# Side-chain replacements in a minibinder against a rhodanese-related sulfurtransferase

A leucine projects from a helix of the rhodanese-related sulfurtransferase of Actinomycetes, a nonpolar side chain with a glutamate on either side. A 94-residue minibinder was modelled with its second and third helices across this leucine and the end of a neighbouring target helix. All structures and statements about binding here come from computation, not experiment.

Target sequence: MAVDTAWGEIQGLEAAPGVRTVGELELIELVGQGAALIDCRTAGSFGGRTIPDSVLLPHDQVLERRSELNPGRLSILFCNGPQCPQSPDAIRQLLEVGYSADALAYYRGGMHDWVTLAMPTGPRED

Starting binder sequence: SAYFRREYRRLERKLNKASEKTKEILELFEKNPDAKEEILRLIDKTVADLLRIRDEIIELGKTANKEDRDKIQELLDEVRYNERILKSIVEYYQ

The predicted pose of the binder on its target:
Amino acid sequence: MAVDTAWGEIQGLEAAPGVRTVGELELIELVGQGAALIDCRTAGSFGGRTIPDSVLLPHDQVLERRSELNPGRLSILFCNGPQCPQSPDAIRQLLEVGYSADALAYYRGGMHDWVTLAMPTGPRED
Amino acid sequence: SAYFRREYRRLERKLNKASEKTKEILELFEKNPDAKEEILRLIDKTVADLLRIRDEIIELGKTANKEDRDKIQELLDEVRYNERILKSIVEYYQ
């Protein structure tokens, strides 16, 4: 049985030490409290859809555009799902340049889990 | 809290019933995949049940503390698992 997933190895449950991994319920709570949602994908998979109110910040631009992140505000990073390295890579890059682990969270389920649950999606604004 | 435990068990029972329907649909598909119209009709009904359960799980999670929220996230994971199975059958027919 096949699903529409991005290519890659299954990623670990944690992206990096000190960076919390969140599911959908915790994501919804944290966004309601003001957390940012960061779509780290480079390609517009899933019909060009994303999670509503997400900011597109591709993983290969994250360091050059890191001023768009607010370290006083939690940023939840996601990509296609558990077989997608793009958000863990973005997280690790930010940590390597001294970004606080407490300011980051990893939504490992990504677009695949979100869509499987038929959760709302919006257009990805490139 | 007593309210959370009661609601959790209620949703767990609903989800177990939907999971049983998912298993029955999968068994019918494996035995007689030519019964496409009946299989898709059963899938539609079961998906509707799963999505109502999903909505109730999300609502319960809004007032749960972190420990309780993590616990009901497991139910949401199970909704997703059932959805994945049913979606794979739909994709076979496409």
């Amino acid at each position: 049985m096949a699903v529409d997933t991005a290519w890659g190895e299954i990623q670990g449950l944690e992206a990096a030490p000190g960076v919390r991994t969140v599911g959908e319920l915790e994501l919804i709570e944290l966004v309601g409290q003001g957390a940012a949602l960061i779509d780290c994908r480079t390609a517009g998979s899933f019909g060009g859809r994303t999670i509503p109110d997400s900011v597109l910040l591709p993983h290969d631009q994250v360091l050059e555009r890191r001023s768009e992140l607010n370290p006083g505000r939690l940023s939840i990073l996601f990509c296609n799902g558990p077989q997608c390295p793009q958000s863990p890579d973005a997280i690790r890059q930010l940590l390597e340049v001294g970004y606080s682990a407490d300011a980051l969270a990893y939504y490992r389920g990504g677009m695949h889990d979100w869509v499987t649950l038929a959760m709302p999606t919006g257009p990805r604004e490139d | 809290s007593a309210y959370f435990r009661r609601e959790y068990r209620r949703l767990e029972r609903k989800l177990n019933k939907a999971s049983e329907k998912t298993k029955e649909i999968l068994e019918l598909f494996e035995k007689n995949p030519d019964a496409k119209e009946e299989i898709l009709r059963l899938i539609d009904k079961t998906v509707a049940d799963l999505l109502r359960i999903r909505d109730e799980i999300i609502e319960l999670g809004k007032t749960a503390n972190k420990e309780d929220r993590d616990k009901i996230q497991e139910l949401l994971d199970e909704v997703r698992y059932n959805e994945r199975i049913l979606k794979s059958i739909v994709e076979y027919y496409q």

The leucine was target L25, flanked by E24 and E26. The neighbouring helix ended in T116 and L117 and led into a loop at A118 and M119. Each design was made from the best binder so far, called the parent, and compared with it. All replacements were in the binder.

## Design 1: I58E and D70N

On replacement of I58 by glutamate and D70 by asparagine, predicted binding suffered severely. I58, in helix 2, had rested against target L25 and M119, while D70, in helix 3, had lain near the like charge of target E26. The variant could not be placed reliably on the target. Putting a carboxylate against nonpolar groups probably outweighed any relief of repulsion, although the replacements were not tested separately.

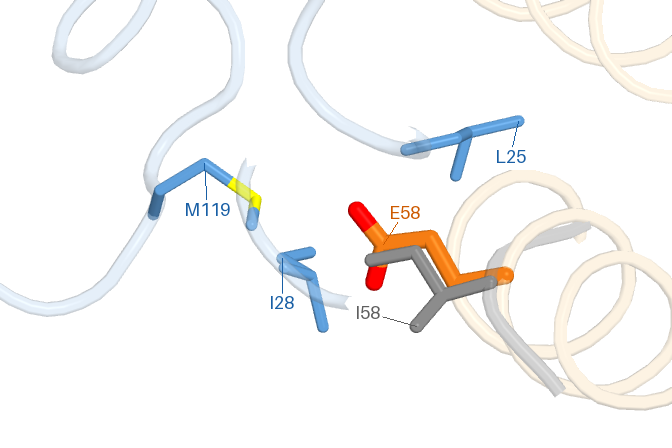
I58E laid onto the parent's pose near target L25, I28 and M119, with the old side chain gray, the new one orange and the target's residues blue. Throughout, dashed lines are the polar contacts of just the one model drawn; the text follows the consensus of the predictions, so the two can differ.

## Design 2: I72V

Owing to I72V, the modelled complex strengthened. This helix 3 position touched target L25 both before and after. Elsewhere, binder R69 and R80 gained salt bridges to target E26 and E24, respectively, and binder D70 no longer sat close to E26. The smaller side chain may have let the helix settle more favorably against the glutamates. I72V was carried forward.

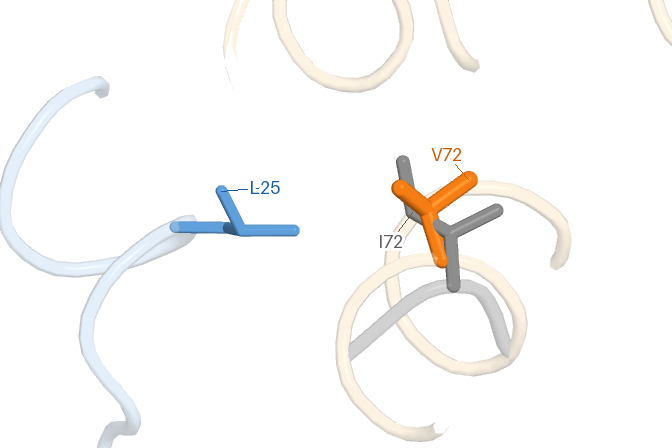
I72V beside target L25.

## Design 3: R54K

When the binder took on R54K, its predicted engagement with the target was greatly impaired. From helix 2, R54 had donated hydrogen bonds to the backbone of target L117 and A118, and with lysine no dependable binding arrangement emerged. Arginine's broad guanidinium group can span neighbouring carbonyls, which lysine's compact amine perhaps did less well in this parent.

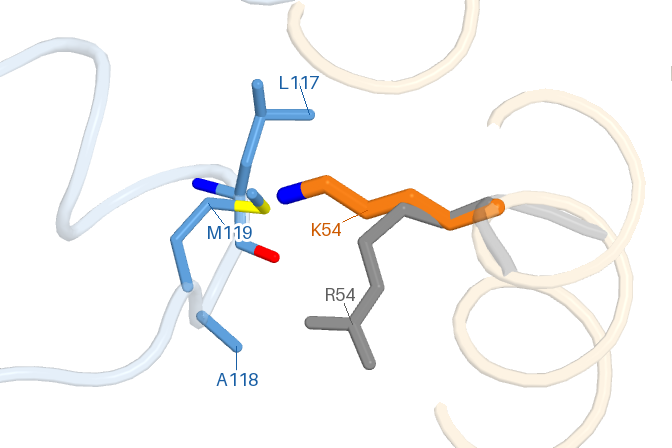
R54K superimposed on the parent's pose, with target L117, A118 and M119.

## Design 4: R54M

With R54M, the computed hold of the binder on the target loosened sharply. Methionine is long and flexible, but its side chain cannot donate the hydrogen bonds that R54 had made to target L117 and A118. The binder's placement became uncertain, suggesting that length alone was insufficient here.

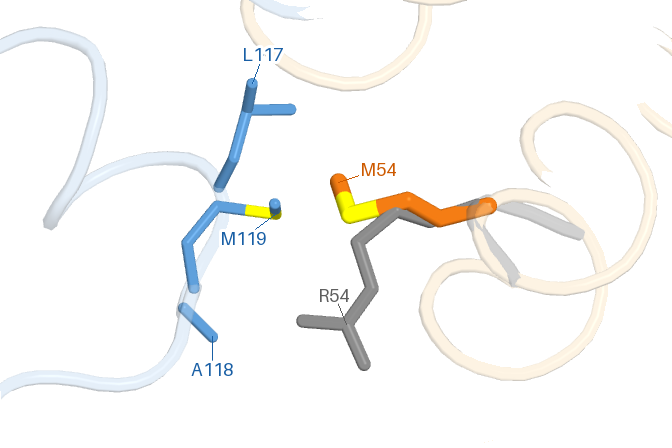
R54M laid onto the parent's pose beside target L117, A118 and M119.

## Design 5: R69K and V79W

Against the parent, the R69K and V79W variant lost heavily on predicted affinity. In helix 3, R69 had lain against target L25 and E26 and formed salt bridges with E26 and E29, while V79 had touched target L117. No trustworthy model of the complex resulted. Lysine's shorter reach, tryptophan's bulk or both could have been responsible.

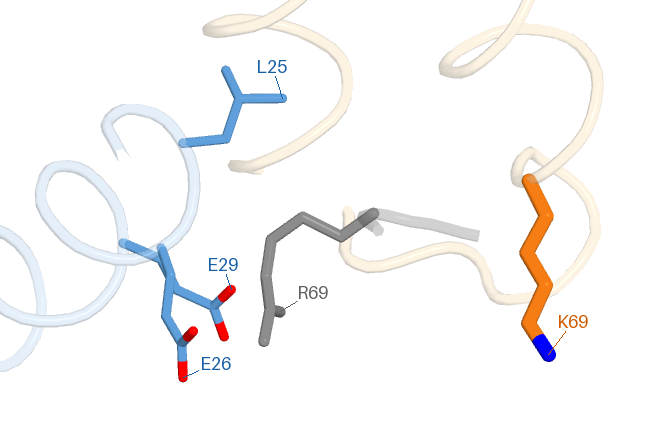
R69K overlaid on the parent's pose near target L25, E26 and E29.

## Design 6: V79L

Binding was computed for the V79L variant, and the result was approximate parity with the parent. Valine had sat against target L117, whereas leucine only grazed it. The position apparently tolerated a slightly larger aliphatic group without profiting from it, and V79 was retained.

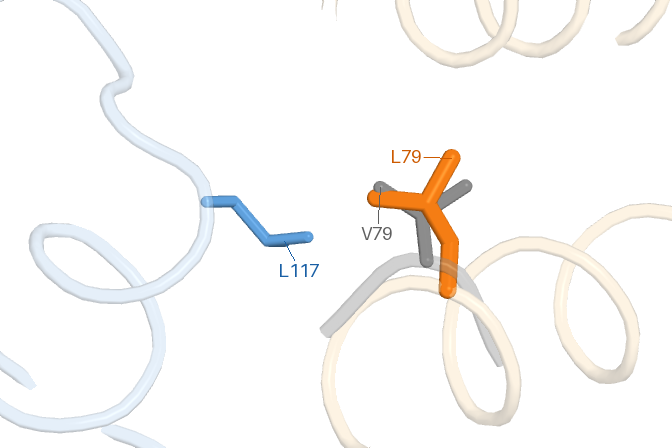
V79L beside target L117.

## Design 7: R54K and I57V

On introduction of R54K with I57V, predicted binding suffered badly. R54 had bonded to the backbone of target L117 and A118, while I57, also in helix 2, had made no consistent target contact in this parent. The variant found no convincing position on the target. Since R54K alone had been very costly in the same parent, the effect of I57V could not be distinguished.

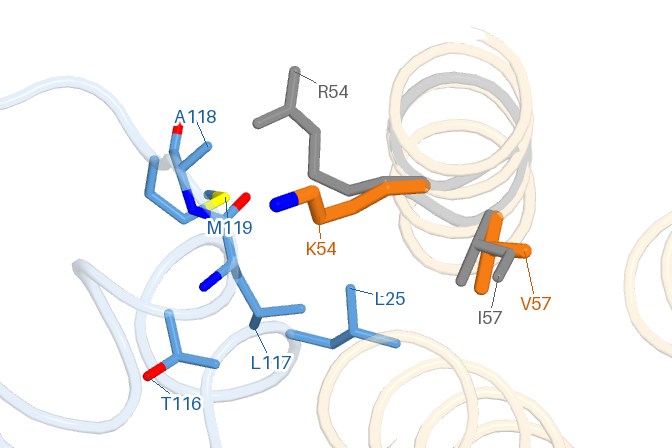
R54K and I57V laid onto the parent's pose, with target L25 and T116 through M119.

## Design 8: Q73T

Owing to Q73T, the modelled complex weakened greatly. Q73, in helix 3, had fitted against target G23 and L25, hydrogen bonding to the backbone of E24 and L25 and to the E24 side chain. With threonine, the binding geometry was unresolved. Although polar, threonine is short and branched, and probably could not reach the partners of the glutamine amide.

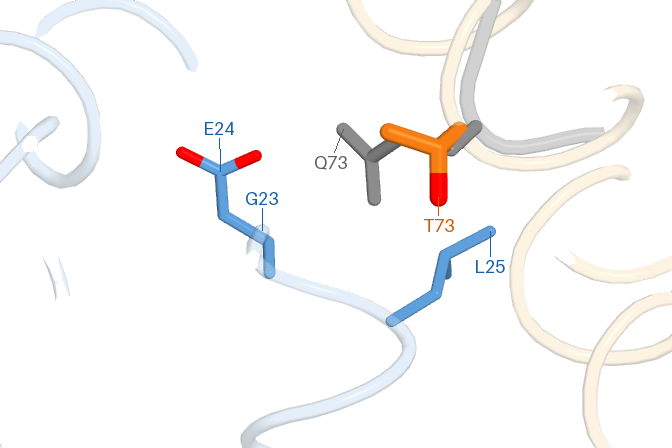
Q73T superimposed on the parent's pose near target G23, E24 and L25.

## Design 9: E83K

When the binder took on E83K, its predicted engagement was enhanced. E83, in helix 3, had leaned on target T116. Lysine kept that contact and added a hydrogen bond to the T116 backbone, although binder R80 lost its salt bridge to target E24. Exposed carbonyls at the C-terminal end of a helix generally suit a positive donor better than a carboxylate, which may explain the gain. E83K joined I72V in the parent.

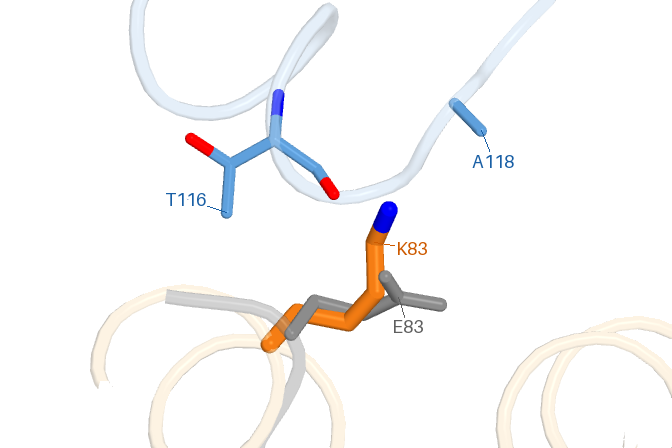
E83K with target T116 and A118.

## Design 10: L76P and R80A

With L76P and R80A, the binder's expected hold loosened drastically. L76 had spanned target L25 and L117, and R80 had lain along D113, T116 and L117, pairing its charge with D113. The variant had no reliable bound position. Proline probably distorted helix 3, and alanine could supply neither arginine's reach nor its charge, but the loss could not be apportioned between them.

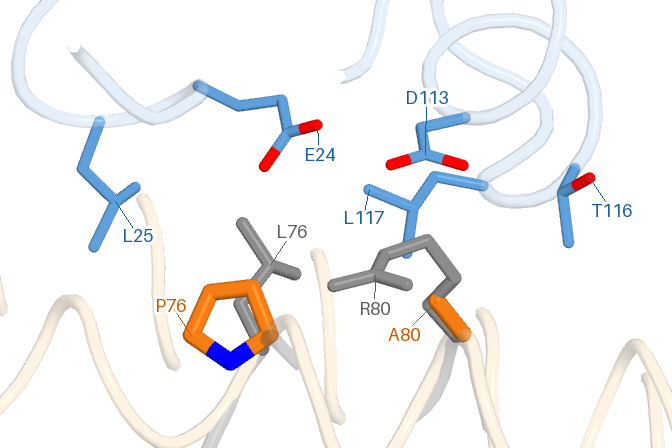
L76P and R80A overlaid on the parent's pose, with target E24, L25, D113, T116 and L117.

## Design 11: L51F and L76I

Against the parent, the L51F and L76I variant lost by a wide margin on computed affinity. In helix 2, phenylalanine kept the contact of L51 with target A118 and also reached L117. Isoleucine at 76 still met target L25 and L117. However, binder R69 lost its salt bridge to target E26, and binder K83 its hydrogen bond to T116. Either change of shape may have shifted the binder enough to disturb these polar contacts.

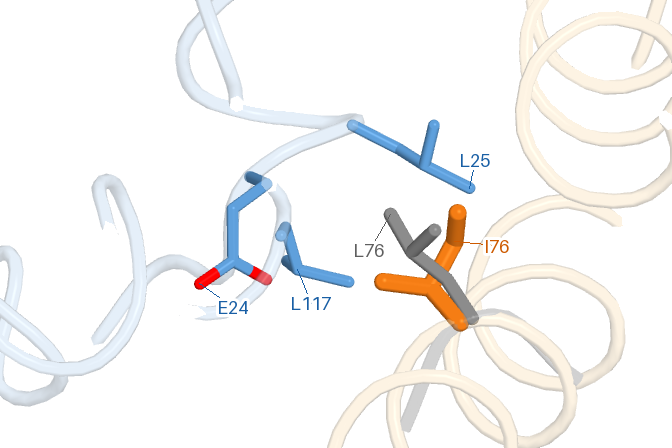
L76I among target E24, L25 and L117.

## Design 12: V79Y

Binding was modelled for the V79Y variant, and the result was a large loss relative to the parent. Valine had touched target L117, whereas tyrosine left the binder without a credible placement. Together with the tolerated leucine and the poorly ranked design containing tryptophan, this suggested that position 79 had too little room for an aromatic ring.

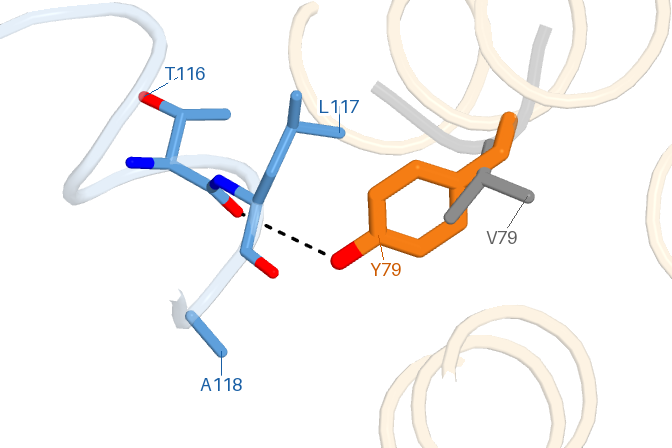
V79Y near target T116, L117 and A118.

## Design 13: R54Q and R84A

On introduction of R54Q and R84A, predicted binding suffered greatly. Glutamine touched target L117 and kept the hydrogen bond to its backbone, but lost the one to A118. In helix 3, the salt bridge from R84 to target D113 disappeared, and alanine merely brushed T116. Binder K83 also switched its backbone partner from target T116 to L117. Each replacement removed a positive charge near an acidic surface, so either could have contributed.

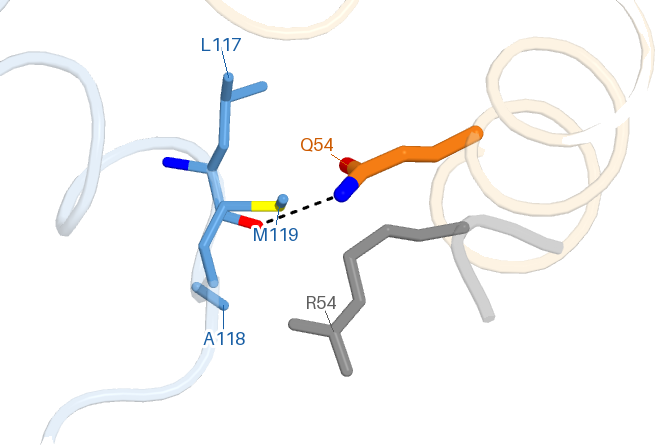
R54Q with target L117, A118 and M119.

## Design 14: I58Q and R69K

Owing to I58Q and R69K together, the computed complex weakened severely. Glutamine at 58 stayed against target M119 but lost L25. Lysine at 69 kept its contact with target L25 and the salt bridge to E29, but no longer engaged E26. Poorer nonpolar cover of L25 and shorter reach toward E26 were both plausible causes, and neither was isolated.

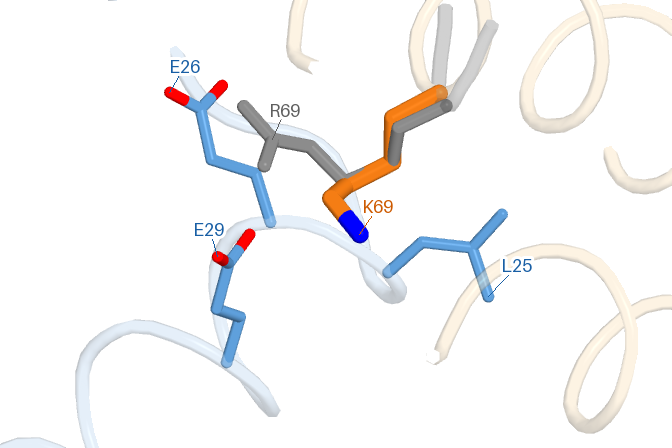
R69K beside target L25, E26 and E29.

## Design 15: G61A and V72L

When the binder took on G61A and V72L, its expected engagement was enhanced. G61, in helix 2, had made no lasting target contact, but the alanine methyl reached target L25. Leucine at 72 only skimmed L25, where valine had rested against it. Binder I57 gained contact with L25 as I58 lost it, and binder R69 gave up its packing and salt bridge with target E26.

The rearranged surface may have fitted L25 better, and alanine may also have steadied helix 2. Neither replacement could be credited alone, and both were carried forward.

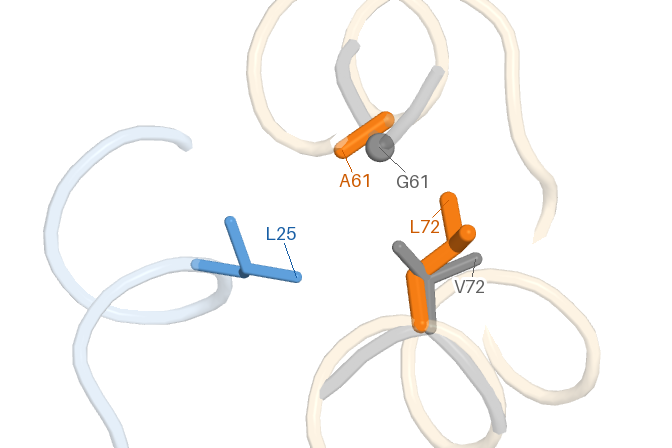
G61A and V72L around target L25.

## Design 16: R54K

With R54K in this parent, the binder's predicted hold was essentially unchanged. Lysine preserved the hydrogen bonds to the backbone of target L117 and A118 and also lay against L117. Binder R69 regained contact with target E26 and a salt bridge to E29. The intervening replacements may have steadied the interface enough for lysine to serve where it had earlier been costly. In the absence of a gain, R54 was retained.

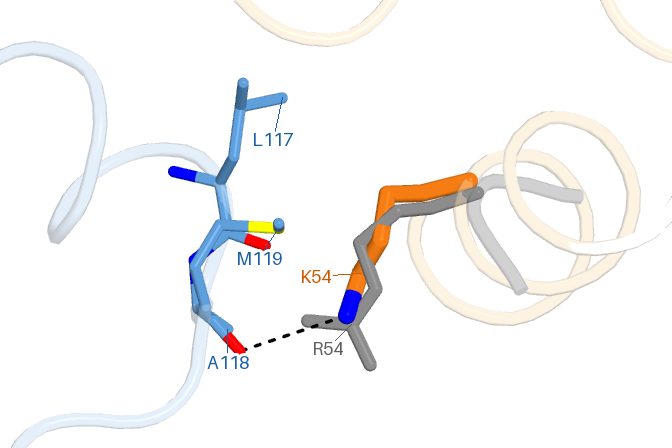
R54K beside target L117, A118 and M119.

## The resulting binder

Design 15 was the best overall. It differed from the start by G61A, I72L (by way of valine) and E83K, and its predicted binding was far better, with a confidently modelled interface.

Final binder sequence: SAYFRREYRRLERKLNKASEKTKEILELFEKNPDAKEEILRLIDKTVADLLRIRDEIIELAKTANKEDRDKLQELLDEVRYNKRILKSIVEYYQ

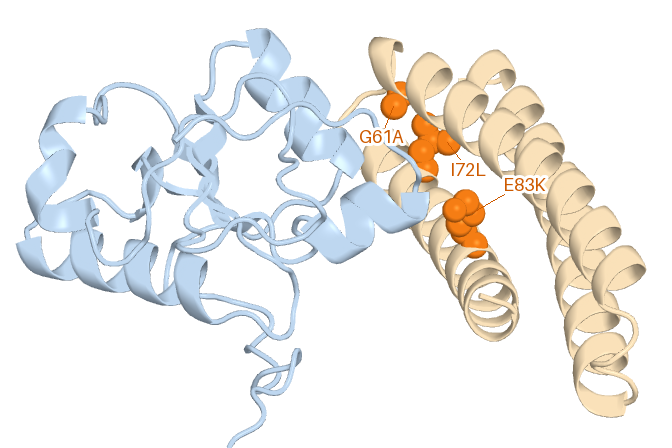
The whole final complex, with the target pale blue, the binder pale orange and the side chains that differ from the start as orange spheres.

## What this target wants from a binder

The predictions favored aliphatic side chains fitted around target L25 and L117. In the best design, binder I57 and A61 met L25 alongside the stem of R69, L76 spanned both leucines, and V79 touched L117. L51 and I58 covered target A118 and M119. At position 72, valine was preferred to isoleucine, and leucine did well when paired with A61.

They also favored long polar side chains able to reach the target's backbone: glutamine at 73 for E24 and L25, lysine at 83 for T116, and arginine at 54 for L117 and A118. Lysine matched arginine at 54 only in the best design. Binder R80 supplied a positive partner for target D113, whereas the salt bridges to E24 and E26 could be lost in designs that improved overall.

The clearest things to avoid, each predicted to be costly alone, were methionine at 54, threonine at 73 and tyrosine at 79. Polar residues at 58, proline or isoleucine at 76, phenylalanine at 51, lysine at 69 and alanine at 80 or 84 appeared only in poorly ranked pairs, so the case against each was less certain.